Student: The target is a stress responsive A/B barrel domain protein from Pseudomonadota.

Target sequence: MIEHCVFIRFQDDVVPEKCLQLVQAFEDLQGQMDGLVSISAGHNTPFEAKSHGFEYGFIARFTSNKALLAYQADPRHQVLGAALVAHAQGGLDGIFVFDLAHS

Starting minibinder: SSDDKEELDRIIERFEEEMSELAENSGGSSEDLVEYFISQLRNFAAMADDDVDPEDIIELMVEKFENFVELFKEAAQ

This is the structural model for those sequences.
Amino acid sequence: MIEHCVFIRFQDDVVPEKCLQLVQAFEDLQGQMDGLVSISAGHNTPFEAKSHGFEYGFIARFTSNKALLAYQADPRHQVLGAALVAHAQGGLDGIFVFDLAHS
Amino acid sequence: SSDDKEELDRIIERFEEEMSELAENSGGSSEDLVEYFISQLRNFAAMADDDVDPEDIIELMVEKFENFVELFKEAAQ
Repeated sequence: MIEHCVFIRFQDDVVPEKCLQLVQAFEDLQGQMDGLVSISAGHNTPFEAKSHGFEYGFIARFTSNKALLAYQADPRHQVLGAALVAHAQGGLDGIFVFDLAHS
Repeated sequence: SSDDKEELDRIIERFEEEMSELAENSGGSSEDLVEYFISQLRNFAAMADDDVDPEDIIELMVEKFENFVELFKEAAQ
């Protein structure tokens, strides 16, 4: 199992409603691809001041690395990914990715 | 194998050249998107042999490139 964790530091002028909409759009991919188990999108709950501005994101769960790659190659995902890059502070610098492999 | 890694690197270099030409023709506003695309291809290559068969990686890279070119052309219209 792979937890594909994607968190975004959005540009200062992107309002919170838009930030949430941009990450929640990824939930529309649920049930549409083999090996994609689930996608959950949301925002940081500020328990600790350690998010470094990455206040919005999603976690997508996959059965395999191949499934994760197929997801990233899918045109529906690429449209959504492009929208993140366009609104992220500093482009790629505003996108944090952590892929957690577990049993 | 090192031969598979070299082939993957050549494919990435070819795609990077083609994307740079597309970005130049669209006025340069797409640099962040092209950088993002190329970084994802390098991540695909990193999974070769250890996690995903190199032939599957190549198929996925081609699919991703073709889909990205279509996305890029539609956005440039």

All structures and binding changes here come from computation, and none has been measured.

What happens in the first trial, L33P/E63W/N67F/F68L?

Tutor: Predicted binding is greatly reduced. Originally, binder Leu33 rests on target Ala82, Glu63 on target Ala73, and Phe68 grazes target Gln78. Binder Asn67 hydrogen-bonds to the target's Ala73 backbone and touches its Pro75. The variant cannot be placed reliably. Proline may disturb helix 2, and phenylalanine cannot make asparagine's hydrogen bond, but no single swap can be blamed.

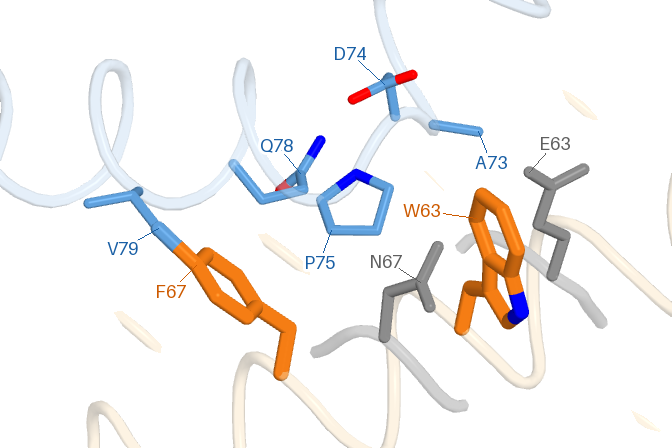
N67F and E63W near target Ala73, Pro75 and Gln78, with old side chains gray, new ones orange and target residues blue. Each close-up shows one of several predicted models, with close polar atoms joined by dashes; a bond that most other predictions lack is treated as absent in the text.

Student: What about L60N?

Tutor: It is far inferior by the score. Leu60, on binder helix 3, lies against target Leu69 and Ala70. Asparagine leaves no dependable model of the complex, perhaps because the starting design relies on that hydrophobic contact.

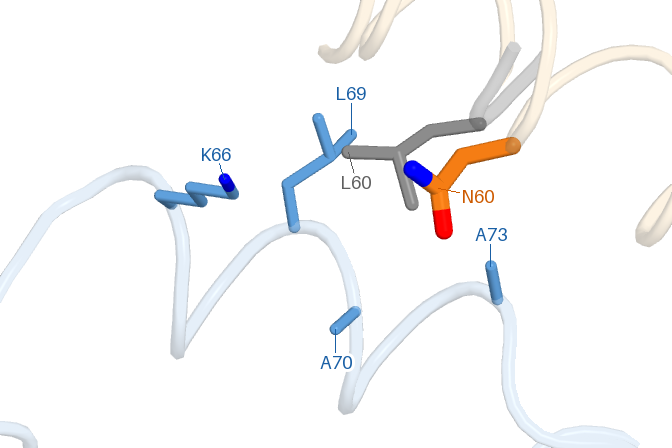
L60N beside target Lys66, Leu69, Ala70 and Ala73.

Student: And Y36W?

Tutor: Predicted binding is sharply reduced. Tyr36, on binder helix 2, covers target Gly81, Val85 and Leu92. The larger ring may not fit in these surroundings, though the variant's position is too uncertain to tell.

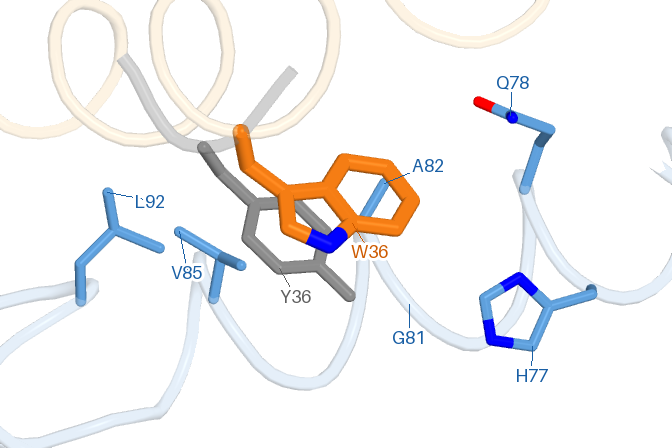
Y36W among target Gly81, Val85 and Leu92.

Student: How does Y36W/Q40E/F44M/L60N fare?

Tutor: Predicted binding is improved, making this the best design so far. Binder Trp36 keeps tyrosine's contacts and adds target Gln78 and Ala82, while Glu40, like the glutamine before it, only skims the target. Binder Met44 retains phenylalanine's contacts with target Leu69 and Gln72 and adds Ala73. Binder Asn60 stays on target Leu69 and trades Ala70 for Ala73. Some packing on target Asn65 and Lys66 disappears.

Two of these swaps hurt alone, so context matters. Flexible methionine might let the helices settle differently, but its contribution is not isolated.

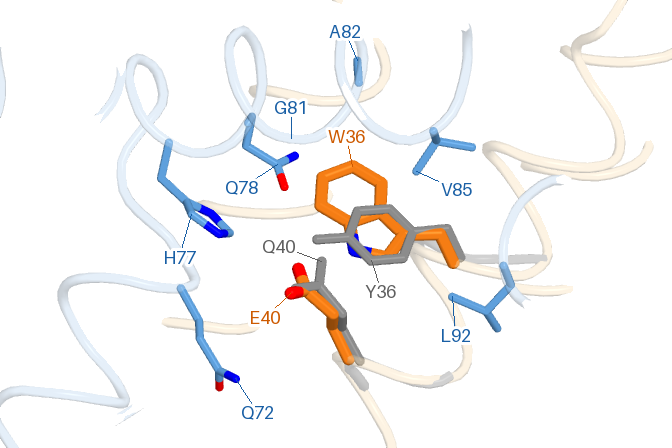
Y36W and Q40E with target Gln72, Gln78, Ala82 and Val85.

Student: From there, what does W36Y/M44Y do?

Tutor: The result is far inferior by the score, and its placement is unclear. It gives up the broad coverage of binder Trp36 and puts a rigid ring where Met44 meets target Leu69, Gln72 and Ala73. Either change could be responsible.

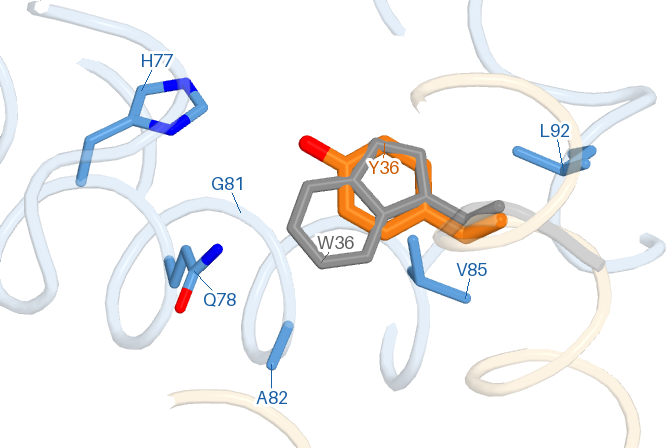
W36Y facing target Gln78, Ala82, Val85 and Leu92.

Student: What comes of L33A?

Tutor: Predicted binding is strongly reduced. Binder Leu33 reaches target Ala82 and Val85, whereas alanine makes no lasting contact. A methyl group is probably too short to cover this hydrophobic patch.

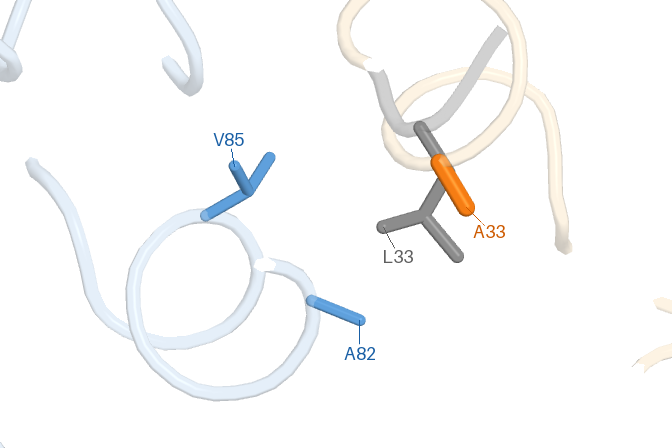
L33A opposite target Ala82 and Val85.

Student: And K64G, in helix 3?

Tutor: It is superior by the score and is carried forward. Binder Lys64 touches target Ala73 and Gln78, and its side chain hydrogen-bonds to Gln78 and the target's Gln72 backbone. Glycine keeps only a backbone hydrogen bond to Gln78. However, the backbone of binder Phe68 now bonds to Gln78 too, and binder Leu71 settles on target Gln78 and Val79. Glycine usually destabilizes helices, but removing the long side chain may let this one sit closer.

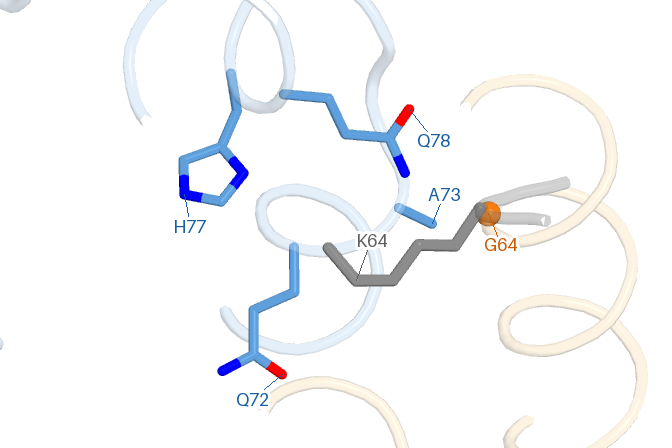
K64G near target Gln72, Ala73 and Gln78.

Student: What does D32L do?

Tutor: Predicted binding is essentially unchanged, so the swap is not kept. Asp32, on binder helix 2, touches Gly91 in a target loop. Leucine also reaches target Val85, with no evident benefit.

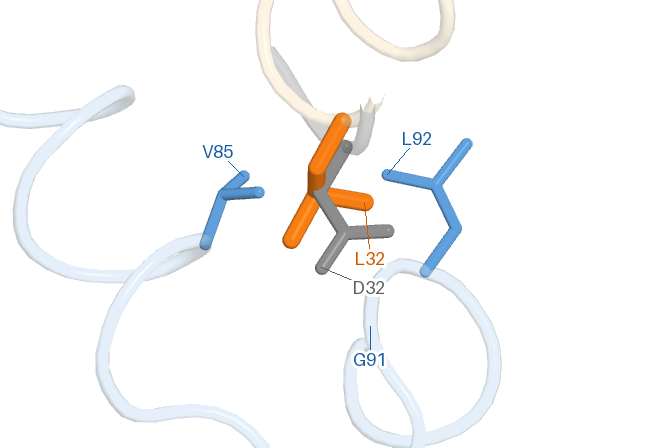
D32L beside target Val85, Gly91 and Leu92.

Student: How about S29E/D32N/L33A/G64S?

Tutor: That is far inferior by the score, with no trustworthy arrangement of the complex. Binder Ser29, in a loop, has no stable target contact to lose, while Asp32 touches target Gly91. L33A is already harmful alone in an earlier design, and serine at binder position 64 might crowd target Gln78, but their effects cannot be separated.

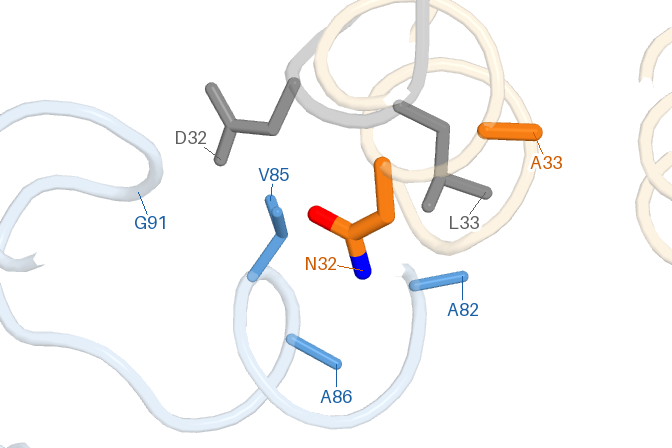
D32N and L33A near target Ala82, Val85 and Gly91.

Student: What happens with L22I/N43R?

Tutor: Predicted binding is improved, and both swaps join the best design so far. Asn43, on binder helix 2, only brushes target Gln72. The longer, positive arginine hydrogen-bonds to His4 and forms a salt bridge with Asp99, both on target strands. Binder Glu40 gains a hydrogen bond to target Gln72, and Trp36 exchanges target Ala82 for His77. Position 22, in binder helix 1, has no persistent target contact either way, so arginine is the likelier cause, though it is not tested alone.

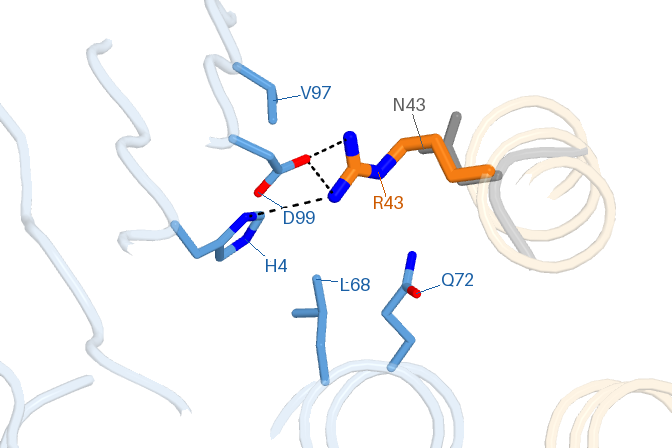
N43R with target His4, Gln72 and Asp99.

Student: And D32L on this design?

Tutor: Now predicted binding is greatly reduced. As before, leucine keeps aspartate's contact with target Gly91 and adds Val85, so the contacts do not explain the difference.

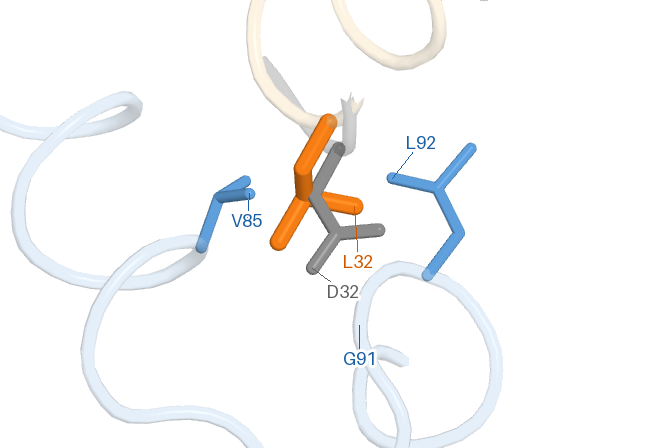
D32L against target Val85, Gly91 and Leu92.

Student: What about L33F/E40P/V52Y/I57H?

Tutor: By the score it is far inferior, and its position is unresolved. Proline removes binder Glu40's hydrogen bond to target Gln72 and may kink helix 2. Rings also replace binder Leu33 at target Ala82, Val52 at target Asn65, and Ile57 near target Leu69. Any of these could contribute.

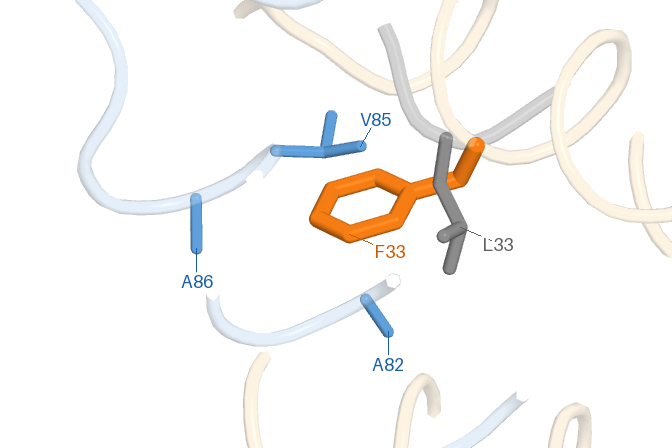
L33F near target Ala82, Val85 and Ala86.

Student: How does V52A do?

Tutor: Predicted binding is heavily reduced. Val52, in the binder loop between helices 2 and 3, leans on target Asn65. Its branched side chain may also brace the loop, but the alanine variant gives no reliable structure to check this against.

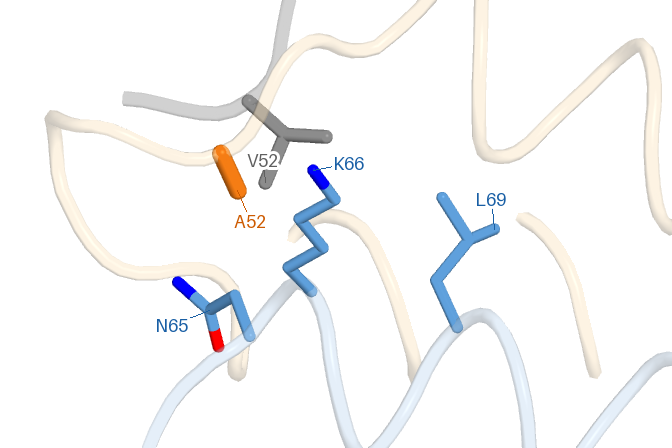
V52A laid onto the earlier design's pose, near target Asn65, Lys66 and Leu69.

Student: And D32M?

Tutor: This swap is far inferior by the score. Aspartate sits against target Gly91, whereas methionine only grazes it and Val85. Binder Leu33 regains target Val85, and Trp36 shifts from target His77 back to Ala82. These small changes do not clearly explain so large a loss.

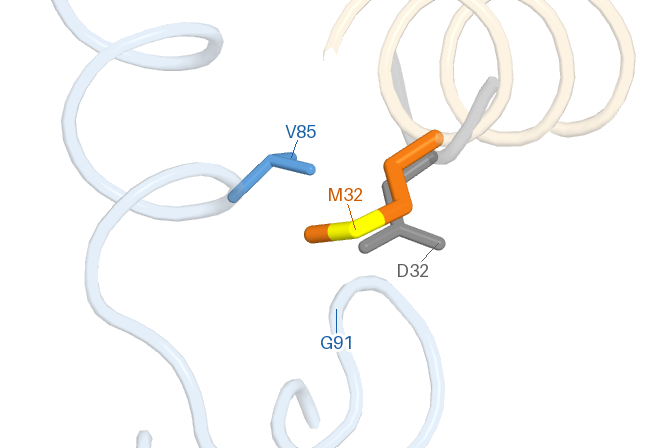
D32M beside target Val85 and Gly91.

Student: What does E40G/D50H/D56R/I57T give?

Tutor: Much reduced predicted binding, and no convincing placement. Binder Asp56 forms a salt bridge with target Lys66, which arginine would probably repel, and glycine forfeits binder Glu40's bond to target Gln72. Binder Asp50 and Ile57 only lightly touch target Asn65 and Leu69, respectively. Each swap's share is unknown.

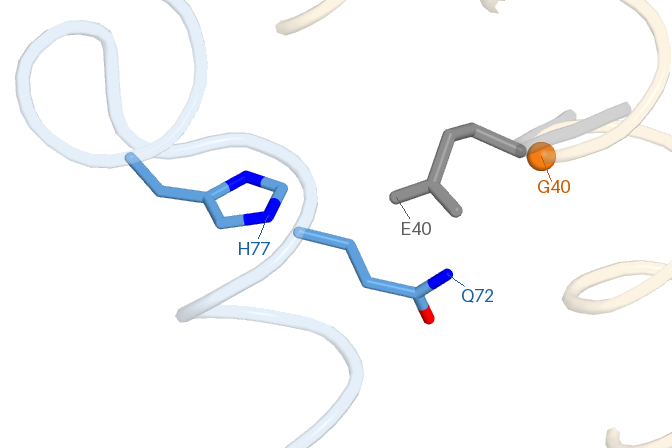
E40G laid onto the earlier design's pose, near target Gln72 and His77.

Student: And W36F/R43K/M44W/D50Q?

Tutor: It is far inferior by the score, and how it would dock is uncertain. Phenylalanine offers less surface than binder Trp36, lysine may not bridge target His4 and Asp99 as arginine does, and tryptophan may crowd methionine's place at target Leu69. Binder Asp50 is peripheral. No one cause is isolated.

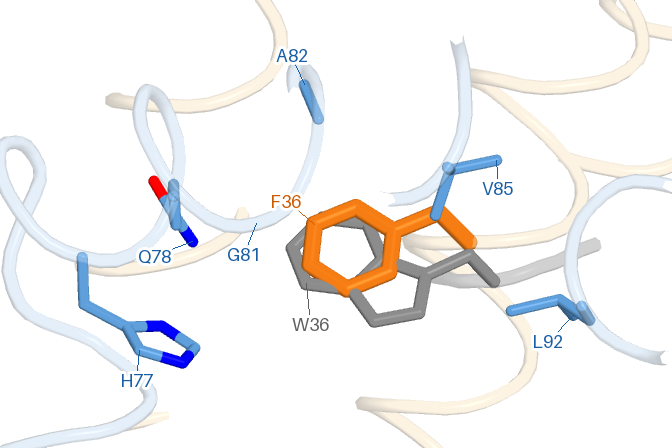
W36F among target His77, Gln78, Gly81, Val85 and Leu92.

Student: Which design is best overall?

Tutor: The one carrying L22I/Y36W/Q40E/N43R/F44M/L60N/K64G. Its predicted binding is greatly improved over the start, and its interface is modelled with confidence.

Final sequence: SSDDKEELDRIIERFEEEMSEIAENSGGSSEDLVEWFISELRRMAAMADDDVDPEDIIENMVEGFENFVELFKEAAQ

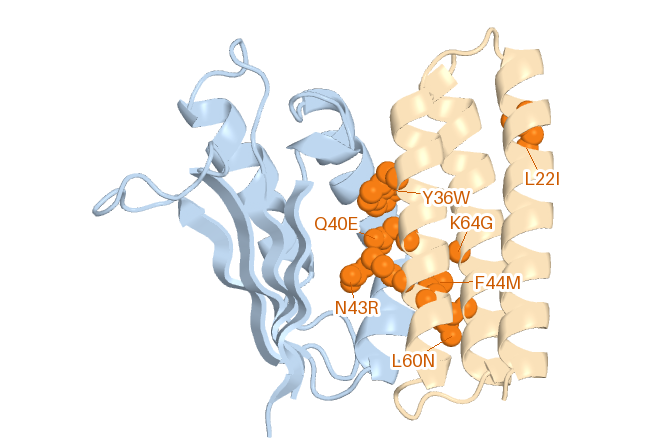
The whole final complex, with the target pale blue, the binder pale orange and side chains that differ from the start as orange spheres.

Student: So what does this target want from a binder?

Tutor: On binder helix 2, the predictions favor hydrophobic coverage of the target's helices: Leu33 on target Ala82, Trp36 across target His77, Gln78, Gly81, Val85 and Leu92, and Met44 and Met47 around target Leu69. Between these they favor polar partners, with Glu40 for target Gln72 and Arg43 for target His4 and Asp99. In the binder's loop and helix 3, they favor Val52 at target Asn65, acidic Asp56 at target Lys66, Asn67 at the target's Ala73 backbone, and tiny Gly64 beside target Gln78.

They disfavor trimming binder Leu33 or Val52 to alanine and, in the final design, leucine or methionine at position 32. Helical prolines and charge reversal at position 56 look risky, though they appear only in combinations. Binder Trp36 and Asn60 are favored as part of a set with Glu40 and Met44, and neither transfers alone to the starting design.